Q: A histidine lies among valines and leucines on the strands of this target, the ubiquitin-like domain of Xenopus laevis homocysteine-responsive endoplasmic reticulum-resident ubiquitin-like domain member 2 protein.

The target sequence is VTLVIKAPNQKYDDQTINCFLDWTVEKLKSHLSKVYPSKPSAKDQRLVYSGKLLLDHLLLKDVLRKQDEYHMVHLVCASR

The starting minibinder, of 77 residues, is MRRLVREFLRNIDGGSERQAREMVDVGAAIMIMYFNSMGEYRKARRVRRIVRRVLREKGESKEAKKEIFRRFLRVLN

This is the structural model for those sequences.
């Protein structure tokens, strides 16, 4: 499954991330802490998908819409 | 940006009160980052003022939080 990670301040170009539907949101945040340009700590990350805040315990298969080919997710880092 | 704010507004009733507060915090952060990146510093400060003022005047209800997002749309206009 392909996610497109967007920064609200447009400081970084959109980042395309491949992930698996059996990941939790927590796992996704851990992955982004390693691969997203700013290396944001998982605890500082807030992910927004379709106007919903993604909670750490949710599975991606339960939150992502199947009809989308690419899933647009906004990454918001709390101060830092 | 307006679409993102409208999506938040549509979704605020579907979550818990804790989730609604977090949506306001995240939504405000997004707006502030957006305006600062464009050099619109007065609008970024207005976003902060809107959150503070509405919560002080109308409390912590979901209705108050929805009002915050409606005012965000006006700032984006």
């Amino acid at each position: 499954v392909t996610l497109v990670i967007k920064a609200p301040n447009q400081k970084y170009d959109d980042q395309t991330i491949n992930c698996f539907l059996d990941w939790t949101v927590e796992k996704l945040k851990s992955h982004l802490s390693k691969v997203y340009p700013s290396k944001p700590s998982a605890k500082d990350q807030r992910l927004v998908y379709s106007g919903k805040l993604l909670l750490d315990h949710l599975l991606l298969k339960d939150v992502l819409r199947k009809q989308d080919e690419y899933h647009m997710v906004h990454l918001v880092c709390a101060s830092r | 940006m307006r679409r993102l704010v409208r999506e938040f507004l549509r979704n605020i009733d579907g979550g818990s009160e804790r989730q609604a507060r977090e949506m306001v915090d995240v939504g405000a952060a997004i707006m502030i980052m957006y305006f600062n990146s464009m050099g619109e510093y007065r609008k970024a400060r207005r976003v902060r003022r809107i959150v503070r003022r509405v919560l002080r005047e109308k409390g912590e209800s979901k209705e108050a939080k929805k009002e915050i997002f409606r005012r965000f749309l006006r700032v984006l206009n």

What kind of evidence is there?

A: Structures and outcomes alike are computed predictions, with no binding measurements behind them. Each design is compared with the template, the best design so far.

Q: E7Q edits the first helix of the starting binder, which has no reliable placement on the target. Does it disrupt association?

A: No, predicted association is essentially unaffected. The placement stays uncertain without the charge, and the template keeps Glu7.

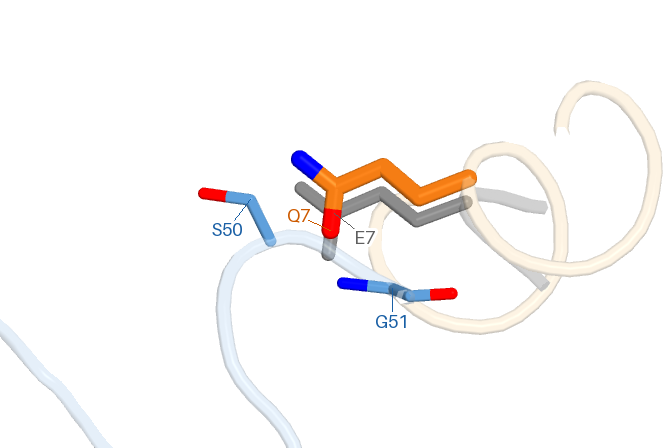
E7Q near target Ser50 and Gly51, with the old side chain gray, the new one orange and target residues blue. Here and below, any dashes link polar atoms that lie close in one sampled model; a bond that most other predictions lack is treated as absent in the text.

Q: Does L4G, in the same helix and also without dependable starting contacts, make the binder stickier?

A: No, it is modelled as about equally sticky. There is still no settled interface to interpret, and Leu4 stays.

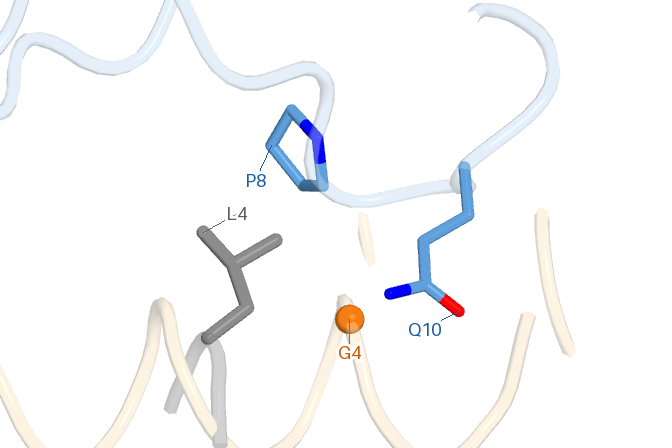
L4G near target Pro8 and Gln10, with the old binder laid onto the new pose.

Q: G15E replaces a loop glycine in this unplaced binder. Is it harmful or helpful?

A: Helpful, the predictions suggest, and this becomes the template. Glu15 makes no consistent target contact, so contacts don't explain the gain. Replacing glycine may restrain the loop.

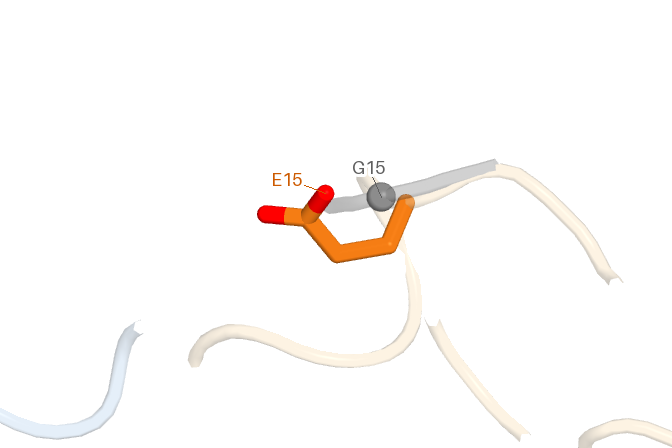
G15E, with no target residue near enough to draw.

Q: Binder Glu7 now rests against target Ser50 and hydrogen-bonds to the backbone of Gly51. After E7Y, how well does the binder bind?

A: Far less well, by prediction, so Glu7 stays. The binder loses its defined placement, perhaps because the ring is too bulky for this target loop.

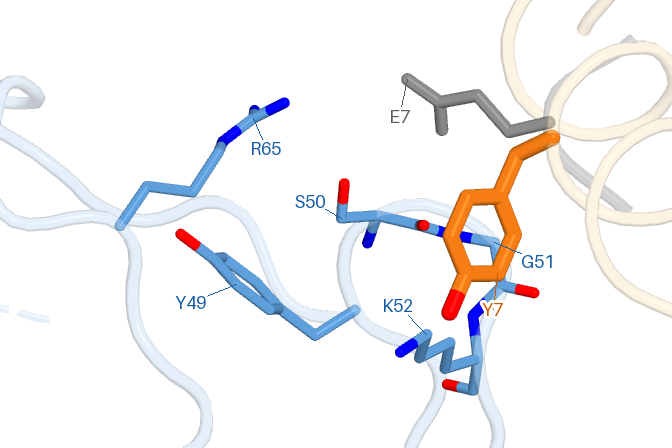
E7Y laid onto the earlier pose, near target Tyr49, Ser50, Gly51, Lys52 and Arg65.

Q: Glu22, in the binder's second helix, forms a salt bridge with target Arg46 and touches Leu53. Could E22D tighten the hold?

A: No, the predicted hold stays similar, and the template is unchanged. The shorter aspartate only grazes both residues, suggesting that the salt bridge contributes little.

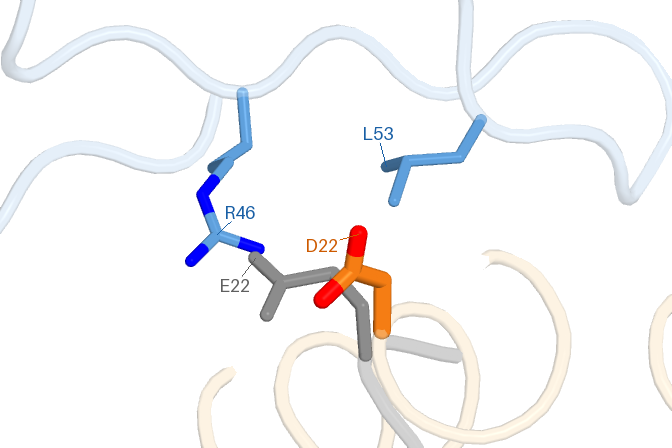
E22D beside target Arg46 and Leu53.

Q: Gln19, in the same helix, leans on target Leu53. Would weaker binding be expected with Q19K?

A: Yes, much weaker binding is predicted, and the edit is dropped. No reliable placement remains. A positive charge may be unwelcome beside a hydrophobic patch, on a target face that also carries Arg46 and Lys52.

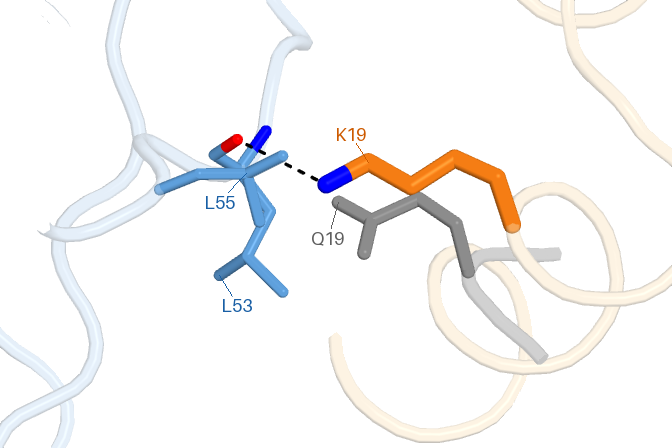
Q19K beside target Leu53 and Leu55.

Q: Farther along that helix, Met33 lies against target Pro8 and Asn9. Does M33Q disrupt association?

A: No, predicted association is promoted, and the edit is carried forward. Gln33 touches the same pair, while binder Leu4 loses contact with target His74. The contacts offer no clear explanation, though an amide may suit this partly polar loop.

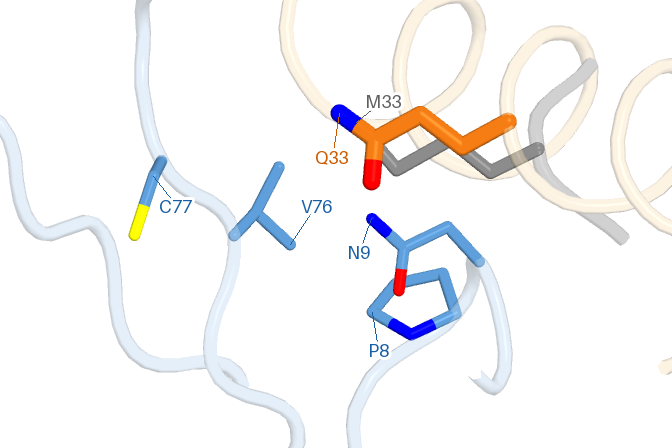
M33Q among target Pro8, Asn9, Val76 and Cys77.

Q: Binder Gln19 now just brushes target Leu53 and Leu55, while Ile30, in the second helix, meets target Pro8 and Val76. Does Q19I/I30Y make the binder stickier?

A: Yes, stickier in the model, and both edits enter the template. Ile19 settles against target Leu55. Tyr30 keeps the old contacts and adds packing and a hydrogen bond with target His74.

Elsewhere, binder Leu4 gains target Val48 and His74, and binder Glu7 packs against Gly51. Binder Asn11 loses its hydrogen bond to the target's Ser50 backbone, and Gln33 loses target Asn9. Better hydrophobic coverage is a plausible reason, but this design cannot separate the two edits.

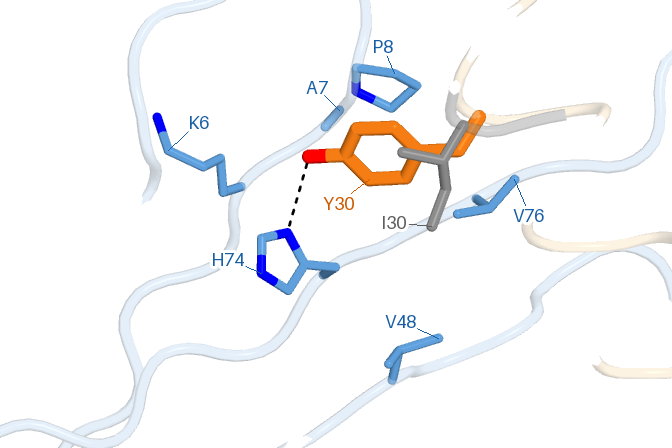
I30Y near target Pro8, Val48, His74 and Val76.

Q: Binder Glu22 still pairs with target Arg46 and touches Leu53. Is E22F harmful or helpful?

A: Harmful, according to the prediction, so Glu22 stays. Phe22 contacts both residues without the salt bridge, and binder Asn11 regains its bond to target Ser50. Since aspartate gives up the bridge harmlessly, the ring's bulk is the likelier problem.

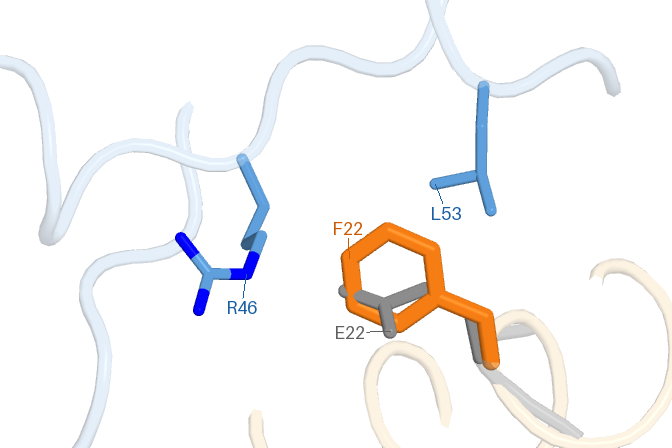
E22F beside target Arg46 and Leu53.

Q: Binder Tyr30 covers target Pro8, His74 and Val76, hydrogen-bonding to the histidine. How well does the binder bind after Y30F?

A: About as well as before is the expectation, and Tyr30 is retained. Phe30 keeps Pro8 and Val76 but loses His74. Binder Val26 also loses target Val76, while Asn11 regains its Ser50 bond. The hydroxyl seems dispensable.

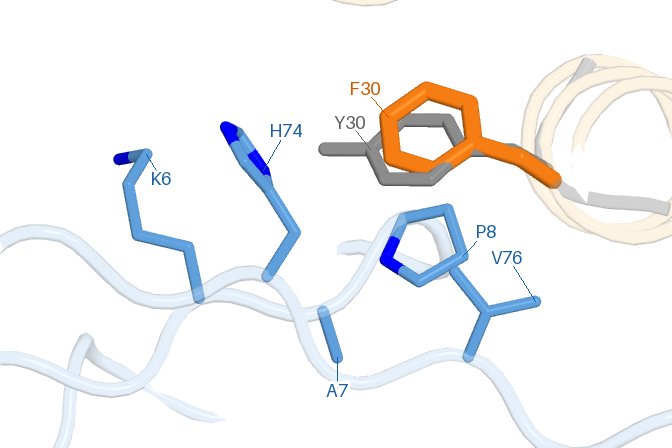
Y30F near target Pro8, His74 and Val76.

Q: Could E22A, removing the binder side chain that meets target Arg46 and Leu53, give a tighter hold?

A: No, the computed hold stays similar, and the template stands. Ala22 merely skims Leu53, further evidence that the salt bridge is optional.

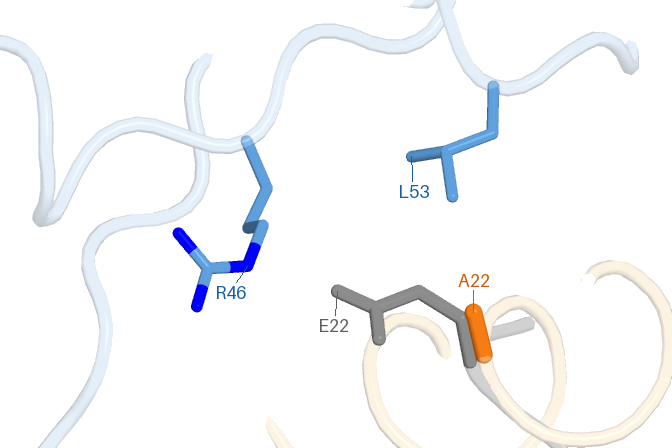
E22A beside target Arg46 and Leu53.

Q: Met38, late in the binder's second helix, rests on target Gln10. Would weaker binding be expected with M38Q?

A: No, comparable binding is predicted, and Met38 stays. Gln38 hardly reaches Gln10, and binder Tyr34 loses target Pro8, so neither contact appears decisive.

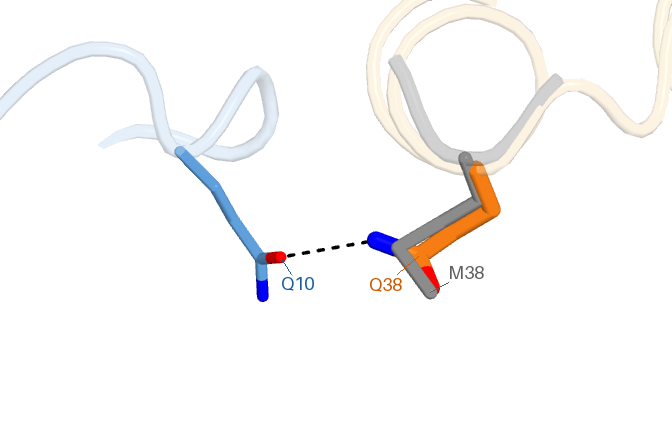
M38Q beside target Gln10.

Q: Binder Glu7 lies against target Ser50 and Gly51, hydrogen-bonding to the glycine's backbone. Does E7L disrupt association?

A: No, association is predicted to improve, and Leu7 joins the template. It keeps both packing contacts without the hydrogen bond. Leucine may cover this loop while avoiding the cost of stripping water from a carboxylate.

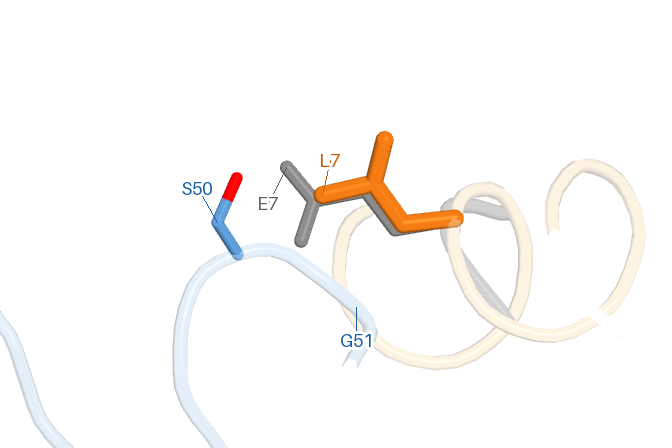
E7L beside target Ser50 and Gly51.

Q: Y30I restores the binder's original isoleucine where tyrosine touches target Pro8, His74 and Val76. Is that stickier?

A: No, it is modelled as less sticky, so Tyr30 stays. Ile30 reaches only Pro8 and Val76. Binder Leu4 loses target Val48, and binder Glu15 loses a salt bridge with target Lys52, although Asn11 recovers its Ser50 bond. Given that phenylalanine is tolerated, the aromatic ring is probably what counts.

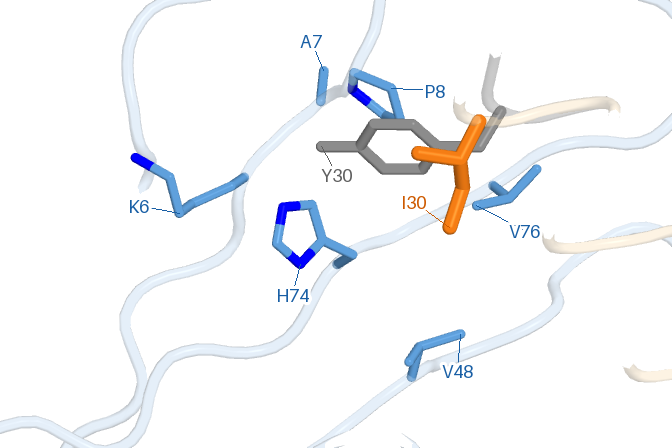
Y30I near target Pro8, Val48, His74 and Val76.

Q: Binder Leu7 covers target Ser50 and Gly51, while Ala29, in the second helix, scarcely meets target Val76. Is L7D/A29Y harmful or helpful?

A: Very harmful, by prediction, and neither edit is kept. Asp7 only brushes the loop, while Tyr29 contacts target Ala78. Lost packing at Asp7 or added bulk at Tyr29 could be responsible, and neither is isolated.

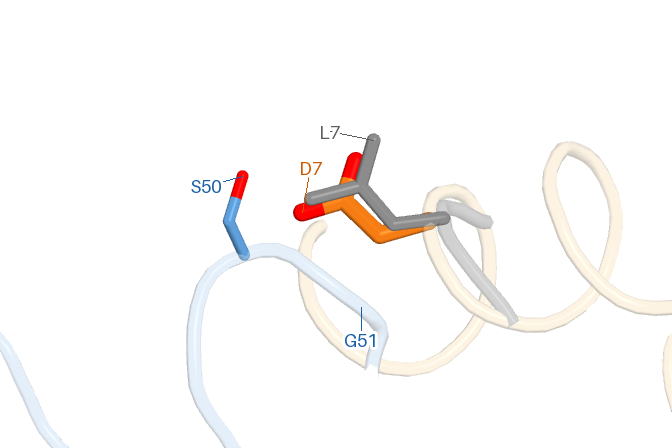
L7D beside target Ser50 and Gly51.

Q: How well does the binder bind after L7Y alone, replacing that leucine against target Ser50 and Gly51?

A: It is expected to bind far less well, and Leu7 stays. As with E7Y, the placement becomes uncertain, which again suggests too little room for tyrosine.

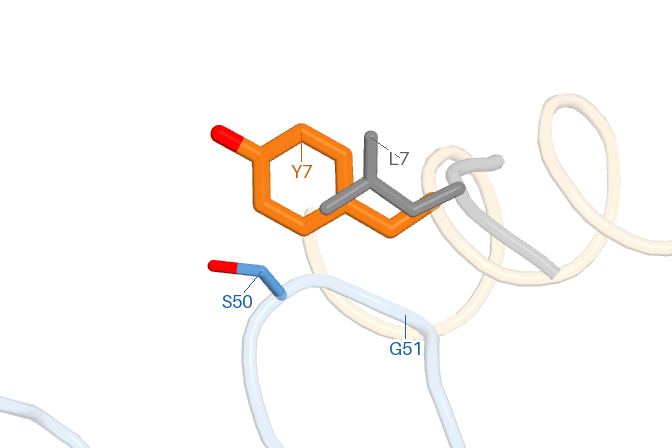
L7Y beside target Ser50 and Gly51.

Q: Binder Gln33 now touches target Pro8 and hydrogen-bonds to the backbone of Cys77. Could Q33S tighten the hold?

A: No, a looser hold is predicted, so Gln33 remains. Serine keeps Pro8 but loses the hydrogen bond, probably because it is too short to span the gap.

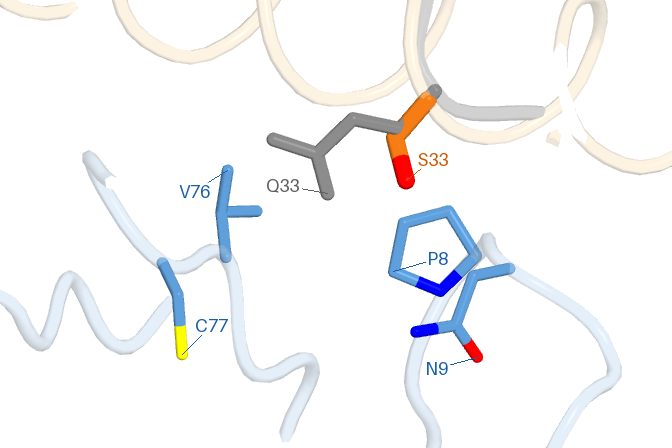
Q33S among target Pro8, Asn9, Val76 and Cys77.

Q: Val26, in the middle of the binder's second helix, contacts target Arg46, Leu53 and Val76. Would weaker binding be expected with V26F?

A: No, better binding is predicted, and the edit is kept. Phe26 retains those partners and adds target Leu47, Val48 and His74. Binder Asn11 regains its Ser50 bond, and Tyr30 gains target Ala7 but loses its hydrogen bond to His74. Binder Glu22 loses both Arg46 and Leu53. Broader packing across the strands seems to outweigh these losses.

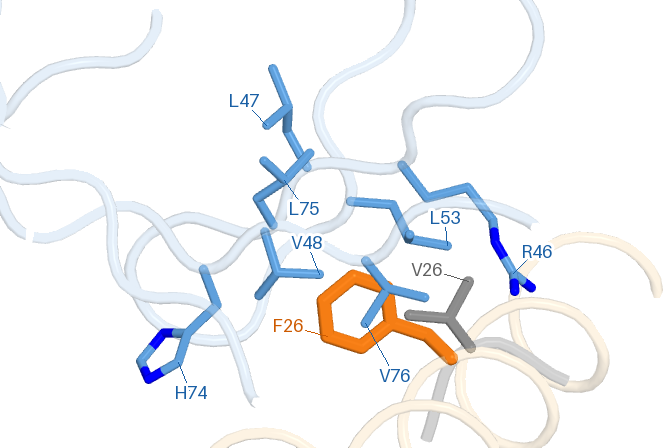
V26F among target Arg46, Leu47, Val48, Leu53, His74 and Val76.

Q: Which design is best overall?

A: The one carrying E7L/G15E/Q19I/V26F/I30Y/M33Q. It is predicted to bind far better than the start, with a confidently modelled interface.

Its sequence is MRRLVRLFLRNIDGESERIAREMVDFGAAYMIQYFNSMGEYRKARRVRRIVRRVLREKGESKEAKKEIFRRFLRVLN

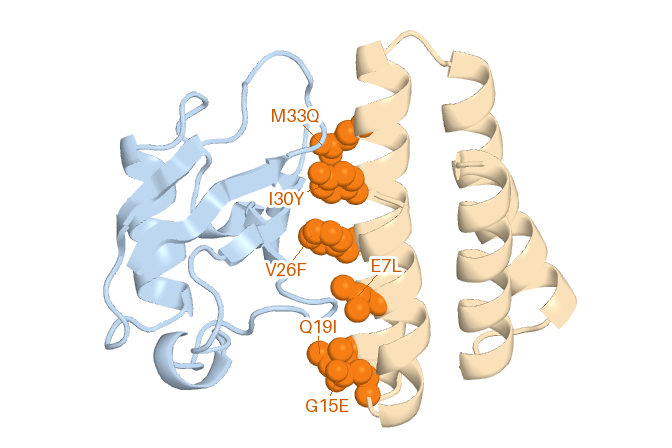
The final complex, with the target pale blue, the binder pale orange and side chains that differ from the start as orange spheres.

Q: What does this target want from a binder?

A: The predictions favor an aromatic center, with binder Phe26 over the target strands around Val48, His74 and Val76, and tyrosine or phenylalanine at position 30 beside target Pro8. Hydrophobic binder residues surround it: Leu4 and Phe8 on target Val48, Ile19 on Leu55, and Met23 on Leu53.

At the target's Ser50 and Gly51 loop, they favor leucine at binder position 7. Nearby, binder Asn11 hydrogen-bonds to that loop's backbone and Glu15 pairs with target Lys52. At binder position 33, they favor glutamine, polar and long enough to reach the backbone of target Cys77.

They disfavor tyrosine at binder position 7, lysine at 19, phenylalanine at 22, isoleucine at 30 and serine at 33. The salt bridge to target Arg46 and the hydrogen bond to His74 both appear expendable.